The binder covered a mostly helical surface of its target, a response regulator from Chloroflexota, where leucines, tyrosines and a tryptophan lay among charged and polar side chains.

Target sequence: MKKILLIEDVADTVELVRRILTSRGYEFLHAPDAETGLRSALEFMPDLILLDLGLPDYDGQTLAGWIHNEKILLSTPLIAFTAWPEETAREMVNSYGFTGYISKPIVNVNAFVERVVSFIK

Starting design, a helical minibinder of 89 residues: MSREGLSEEEEEALRERIRRLFRLDRELRRKIREELRRRRPSEEDEEAEMREIFDEIFPEFPEEDQELIRKIFDSPSFRLSVLHEYRAQ

Here is the predicted structure of the unmutated complex.
């Protein structure tokens, strides 16, 4: 029903997020790099994008810029999914126009889901 | 966007558009960073120097790519990212 795209290259993280989100009734979409991520976003029009900042082909903040250059994606929540300290993550959100951030690693499944849901309108 | 999805031709066009975007972004980023390293502007002058560099290298791109190259450079996220990468070295 609601579609969530995770742009992430770390397989263990992808599998964990997939299990959590599908168990809660979300359609899970995955892209392993920035190029595939942008293409998937345009092709499938997800309801939310979780974007890892340390992608193999581009830094996530550059990809955020490309997503924002696509008018049909401007209303799509774009969430930095990052292990960075909270202060740094907050600065990144402000500088690159992310909707918000969610910390890695996932230590509380229910808190993670509540956080994701809070960004989906 | 239809329920039927994209045709095979439309999918290939999207793939090529995205591939071209990433190739040009990477090339533009590389050229700007190389010039910033050579010129070593003061921190106060970095953004102005980057714009001057862009004006000098822009004509070097094929005419068919120039519209997209300008769109890439006009993105604030692109310019901020280039400066972040340059400063991290």

All structures and outcomes here were computed rather than measured, and real binding may differ. Each trial introduced mutations into the best binder so far, called the template, and was judged against it.

## Trial 1

D25Y+R29Y changed the binder's first helix, where Asp25 hydrogen-bonded to target Tyr58 and Trp66, and Arg29 to target Thr62. The variant was predicted to bind much more weakly. It could not be placed reliably on the target, perhaps because bulky rings did not suit these polar contacts.

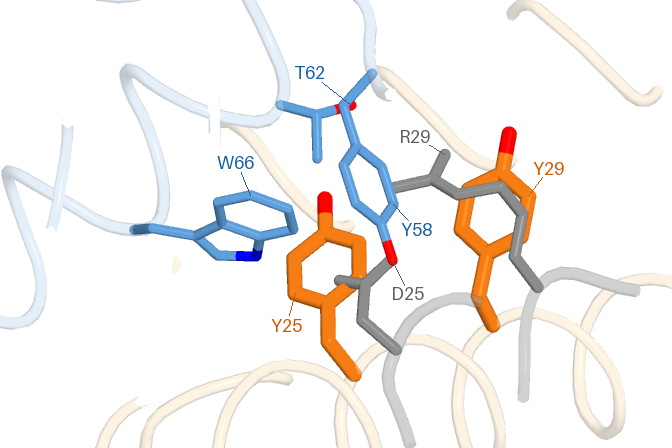
D25Y+R29Y near target Tyr58, Thr62 and Trp66, with old side chains gray, new ones orange and target residues blue. In every panel, a dashed line is a polar contact in that particular model; the discussion ignores those that don't recur across predictions.

## Trial 2

I72Q+L80Y replaced Ile72 in the third helix, which rested on target Trp66, and Leu80 in the fourth, which lay against target Tyr96. This pair was expected to make a weaker binder. No dependable binding mode emerged, and either mutation may have disturbed nonpolar packing against the target's rings.

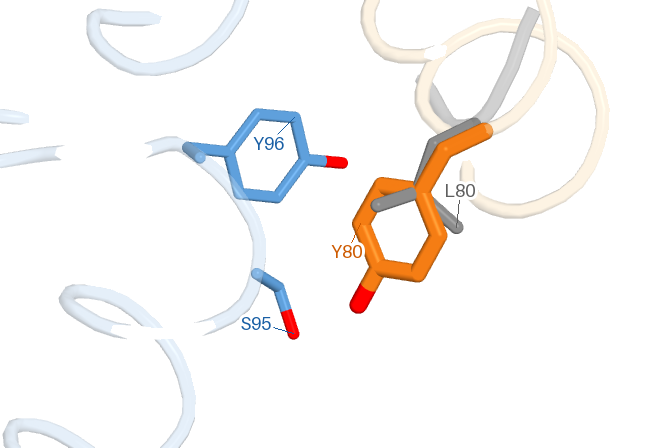
L80Y, overlaid on the template's pose, near target Ser95 and Tyr96.

## Trial 3

S77A+E85K altered the fourth helix, where Ser77 touched target Tyr96 and Glu85 sat near the like charge of target Asp59. The variant was predicted to bind more tightly and became the template.

Ala77 packed against target Thr62 as well as Tyr96, while Lys85 made no lasting contact and binder Asp25 lost its hydrogen bond to target Trp66. Better nonpolar packing, relief of charge repulsion or both could explain the gain.

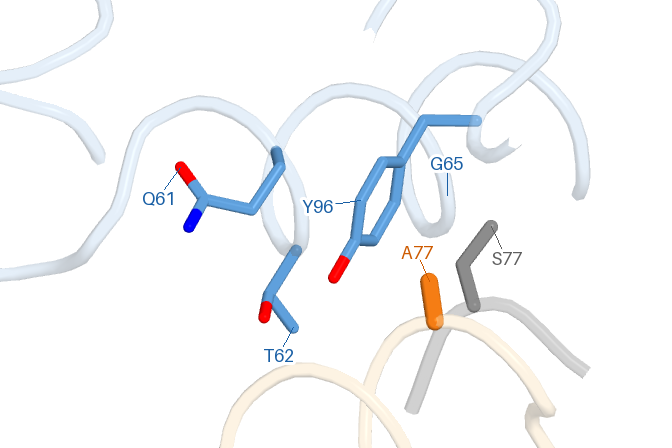
S77A among target Gln61, Thr62, Gly65 and Tyr96.

## Trial 4

D25G+A77S replaced Asp25, hydrogen-bonded to target Tyr58, and Ala77, seated against target Thr62 and Tyr96. Weaker binding was predicted. Gly25 only grazed target Tyr58 and Trp66, Ser77 kept just target Tyr96, and binder Ile72 left target Trp66. Looser packing probably outweighed new contacts made elsewhere.

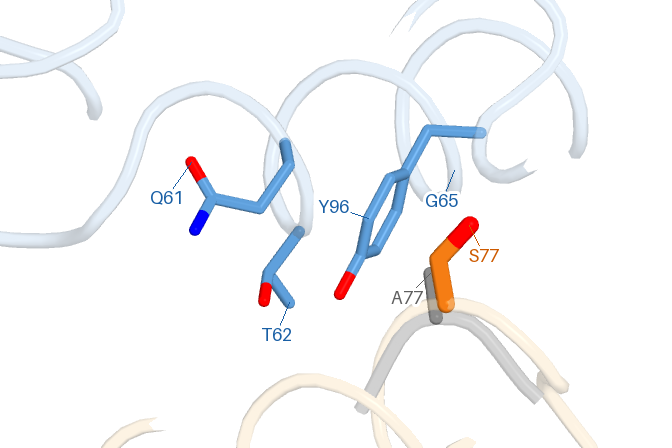
A77S among target Gln61, Thr62, Gly65 and Tyr96.

## Trial 5

Before R26Y+S81Q, binder Arg26 formed a salt bridge with target Asp57, and Ser81 a hydrogen bond with target Asp59. The result was expected to be a weaker binder. Gln81 hydrogen-bonded to target Asp59 and Tyr96, but Tyr26 found no steady partner. The lost salt bridge may have been costly, although neither mutation was tested alone.

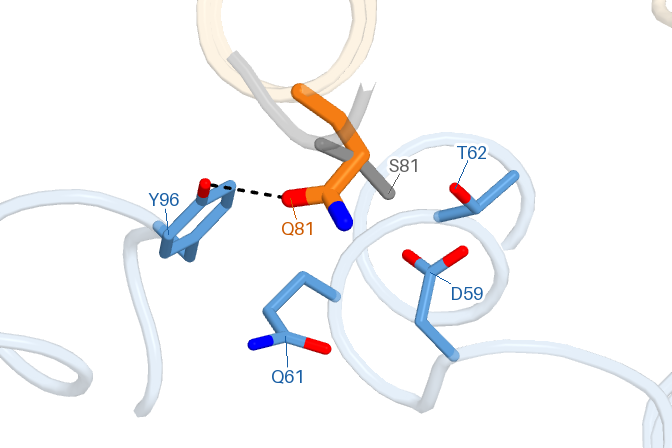
S81Q beside target Asp59, Gln61, Thr62 and Tyr96.

## Trial 6

I18V trimmed a first-helix side chain that lay against target Glu35 and Leu38. Predicted to bind more tightly, this variant became the template.

Val18 kept those partners and added target Arg39. Elsewhere, binder Leu6 met target Glu43, and binder Lys71 met target Trp66. A smaller side chain that was still nonpolar may have let the helix settle more closely.

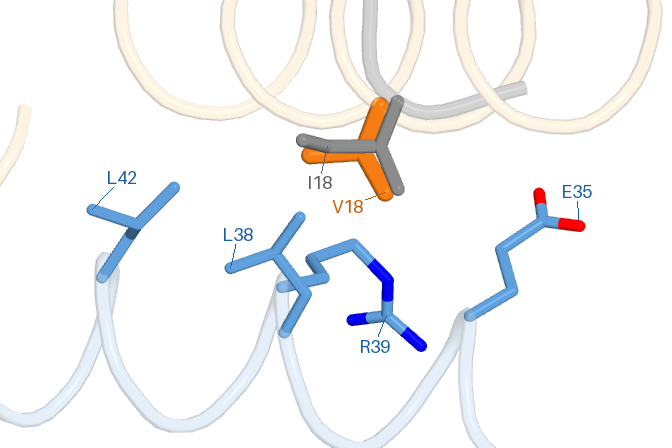
I18V facing target Glu35, Leu38, Arg39 and Leu42.

## Trial 7

D25G, now alone, removed the side chain that touched and hydrogen-bonded to target Tyr58. The design was expected to be a much weaker binder.

Gly25 bonded to target Tyr58 through its backbone, but binder Arg29 lost its salt bridge to target Asp59. The aspartate probably helped organize this polar patch, and flexible glycine may also have destabilized the helix.

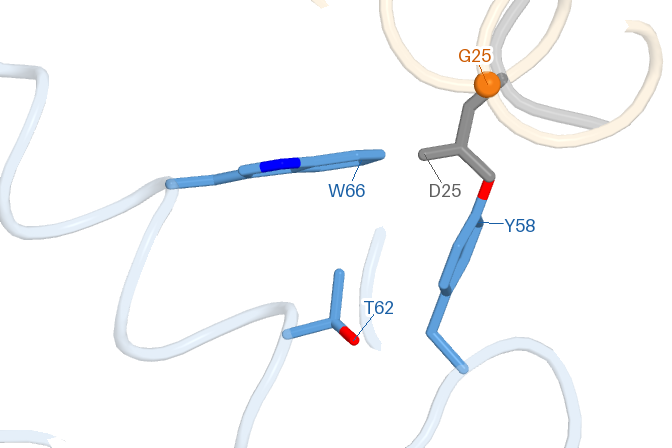
D25G near target Tyr58, Thr62 and Trp66.

## Trial 8

R15V replaced a first-helix arginine that leaned on target Arg39 despite their shared positive charge. The prediction was for much weaker binding.

Val15 still touched target Arg39, but other contacts shifted, and binder Lys71 and Ala77 lost their packing against target Trp66 and Thr62, respectively. Short, branched valine favors helices less than arginine does, which may have outweighed any relief of repulsion.

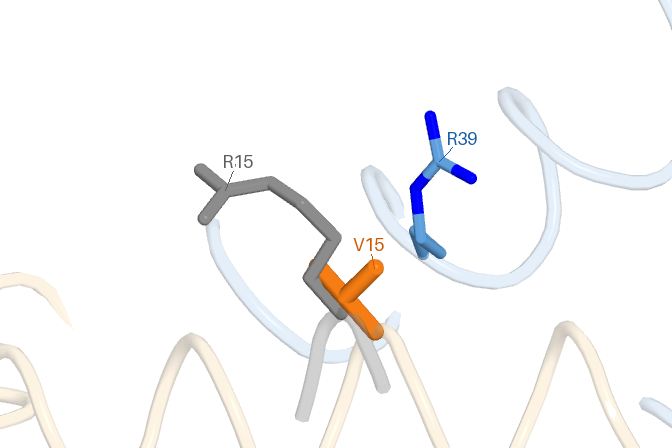
R15V beside target Arg39.

## Trial 9

D25R+A77Y enlarged Asp25, the partner of target Tyr58, and Ala77, which sat against target Thr62 and Tyr96. This variant was predicted to bind far more weakly. Its position on the target was uncertain, so crowding at either site and the charge reversal at binder position 25 remained only possible causes.

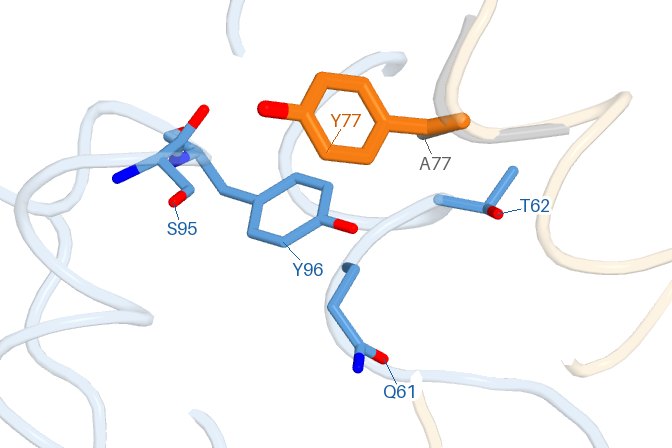
A77Y, overlaid on the template's pose, near target Gln61, Thr62, Ser95 and Tyr96.

## Trial 10

L6V+S81Q changed Leu6, a loop residue touching target Glu43, and Ser81, hydrogen-bonded to target Asp59. A much weaker binder was expected.

Val6 lost its contact. Gln81 lay against target Asp59 and Gln61 but hydrogen-bonded to target Tyr96 instead. Both variants carrying Gln81 had fared poorly, hinting that serine fitted better, though each included another mutation.

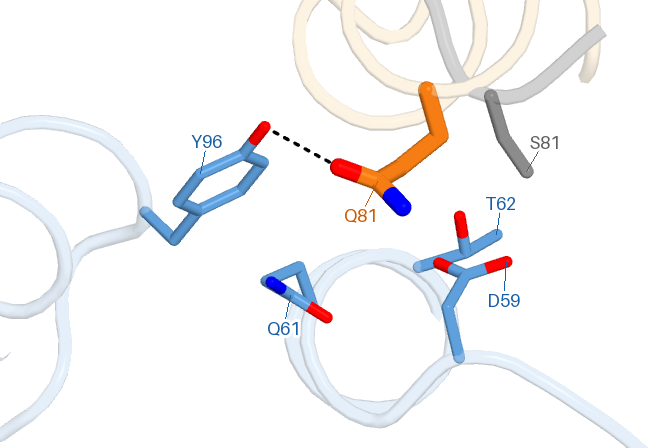
S81Q beside target Asp59, Gln61, Thr62 and Tyr96.

## Trial 11

R15E reversed the charge of the arginine resting on target Arg39. The variant was predicted to bind more weakly.

Glu15 touched target Arg39 without forming a salt bridge, and binder Lys71 and Ala77 again lost packing contacts. The penalty was smaller than with valine, suggesting that a long, helix-friendly side chain mattered more here than charge pairing.

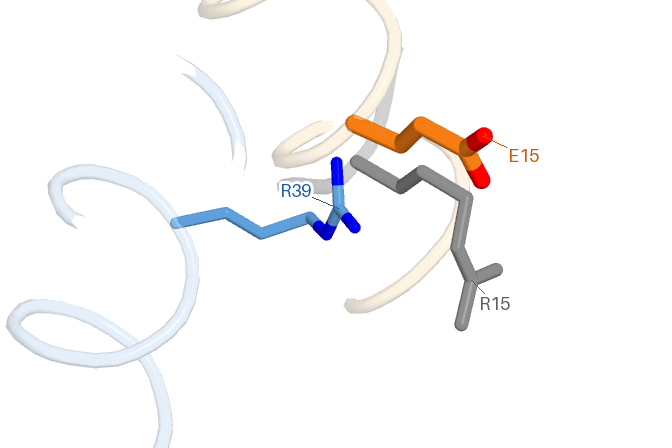
R15E beside target Arg39.

## Trial 12

R29Y replaced the arginine that lay against target Tyr58 and formed a salt bridge with target Asp59. This was expected to give a weaker binder. Tyr29 made no persistent contact, probably because a neutral ring could not match arginine's flexible reach and attraction to the acidic loop.

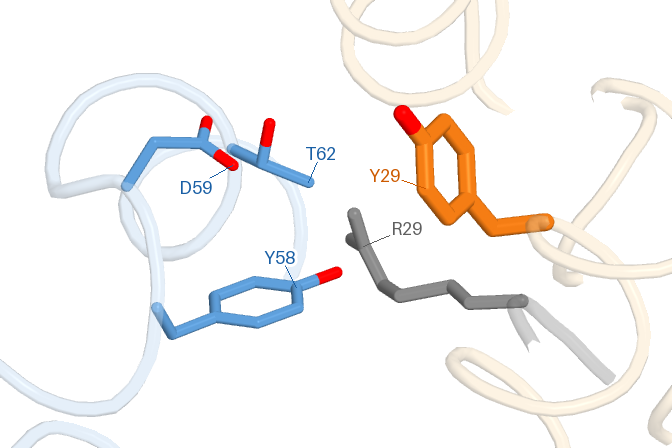
R29Y near target Tyr58, Asp59 and Thr62.

## Trial 13

D25G+A77S was repeated on the template containing Val18, where Asp25 still engaged target Tyr58 and Ala77 met target Thr62 and Tyr96. This time, much weaker binding was predicted, with no trustworthy arrangement of the complex. D25G alone had been very damaging on this template, so the contribution of A77S remained unclear.

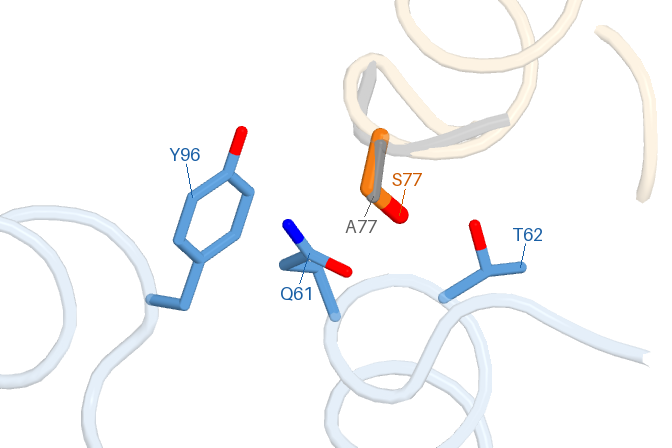
A77S, overlaid on the template's pose, near target Gln61, Thr62 and Tyr96.

## Trial 14

F22H changed a first-helix phenylalanine nestled among target Ala34, Glu35, Leu38 and Tyr58. The mutant was expected to be a far weaker binder. It had no well-defined placement, and the likely reason was that smaller, more polar histidine made a poor substitute in this largely nonpolar pocket.

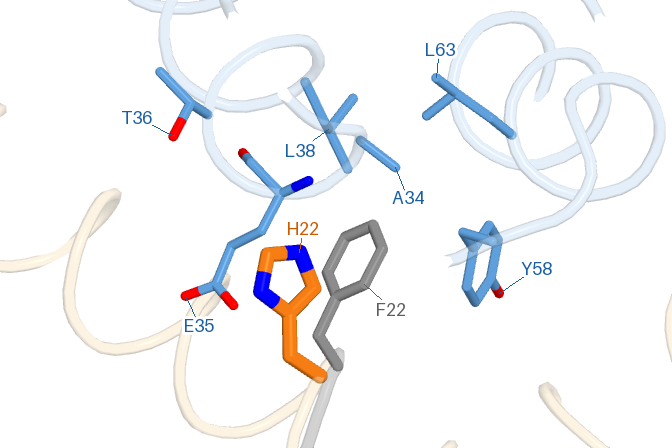
F22H, overlaid on the template's pose, among target Ala34, Glu35, Thr36, Leu38, Tyr58 and Leu63.

## Trial 15

V18H+D25L replaced Val18, which touched target Glu35, Leu38 and Arg39, and Asp25, which bonded to target Tyr58. The variant was predicted to bind much more weakly, and its contacts could not be assigned reliably. Histidine may have crowded the valine's site, while leucine's side chain could offer no hydrogen bond.

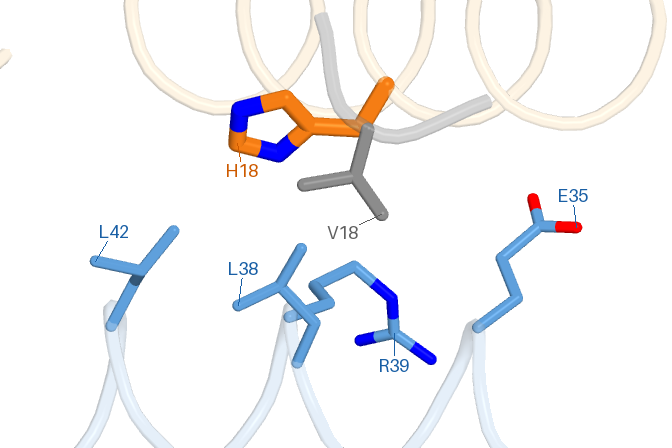
V18H, overlaid on the template's pose, facing target Glu35, Leu38, Arg39 and Leu42.

## Trial 16

S2P+E8G altered Ser2 in the binder's opening loop and Glu8 in its first helix, neither in steady contact with the target. The variant was expected to be a stronger binder and became the template. Pro2 and Gly8 made no steady contact either, so the contacts did not explain the gain.

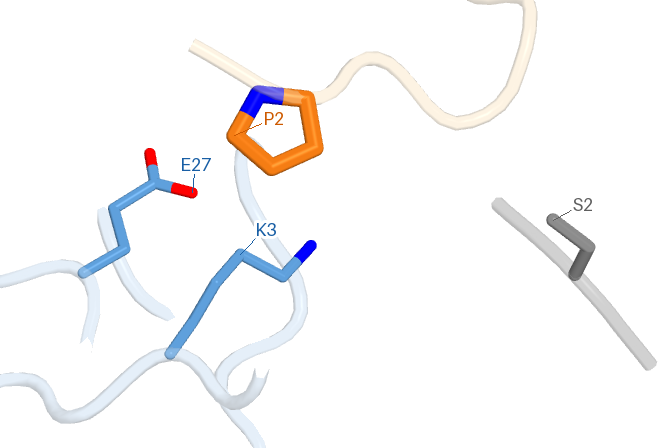
S2P, with the earlier binder overlaid on the variant's pose and target Lys3 and Glu27 drawn.

## Trial 17

P2D+V18F replaced Pro2, which had no regular target partner, and Val18, packed against target Glu35, Leu38 and Arg39. Binding was predicted to be far weaker, and no convincing complex emerged. Phenylalanine may have been too large, as suspected for histidine at this site, but its effect was not separated from that of P2D.

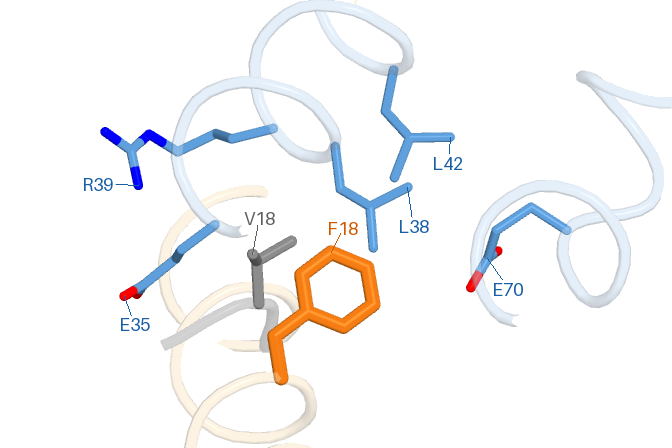
V18F near target Glu35, Leu38, Arg39, Leu42 and Glu70.

## Trial 18

E11R reversed the charge of Glu11, a first-helix residue close to the similarly charged target Glu43. Predicted binding was essentially unchanged, and the template was kept. Arg11 touched target Glu43 without a salt bridge, suggesting that charge mattered little there.

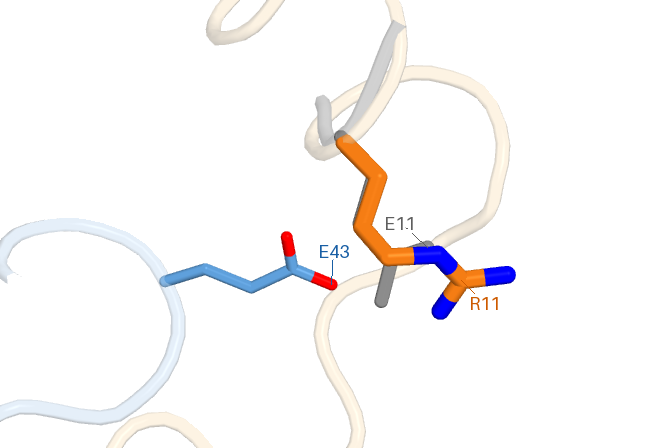
E11R beside target Glu43.

## The resulting design

The best design carried S2P+E8G+I18V+S77A+E85K. It had a confidently modelled interface and was predicted to bind much more tightly than the starting design.

Final sequence: MPREGLSGEEEEALRERVRRLFRLDRELRRKIREELRRRRPSEEDEEAEMREIFDEIFPEFPEEDQELIRKIFDSPAFRLSVLHKYRAQ

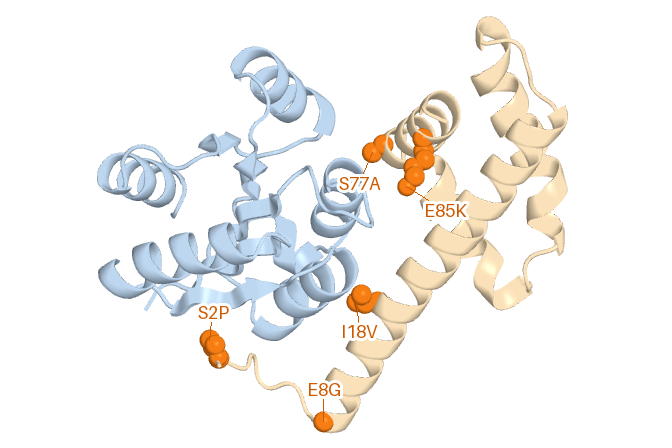
The final complex, with the target pale blue, the binder pale orange and side chains that differ from the start as orange spheres.

## What the predictions favored

The binder's first helix carried most of the interface. The predictions favored a compact nonpolar valine at position 18 and phenylalanine at 22, both against target Leu38. They also favored Asp25 hydrogen-bonded to target Tyr58, Arg29 paired with target Asp59, and the long Arg15 against target Arg39. Binder Leu14, Arg17 and Leu21 met target Leu42, Glu70 and Trp66, respectively, but were never varied.

Evidence elsewhere came from paired mutations and was less certain. It favored arginine at binder position 26 near target acids, nonpolar Ile72 against target Trp66, small Ala77 and Ser81 against target Thr62 and Asp59, and no negative charge at binder position 85.

The predictions argued against glycine at binder position 25, histidine at 22, tyrosine at 29, valine or glutamate at 15, and probably bulky side chains at 18, 25, 77 and 81. Overall, they favored close nonpolar packing flanked by intact polar contacts, and did not consistently reward removing a like-charge pair.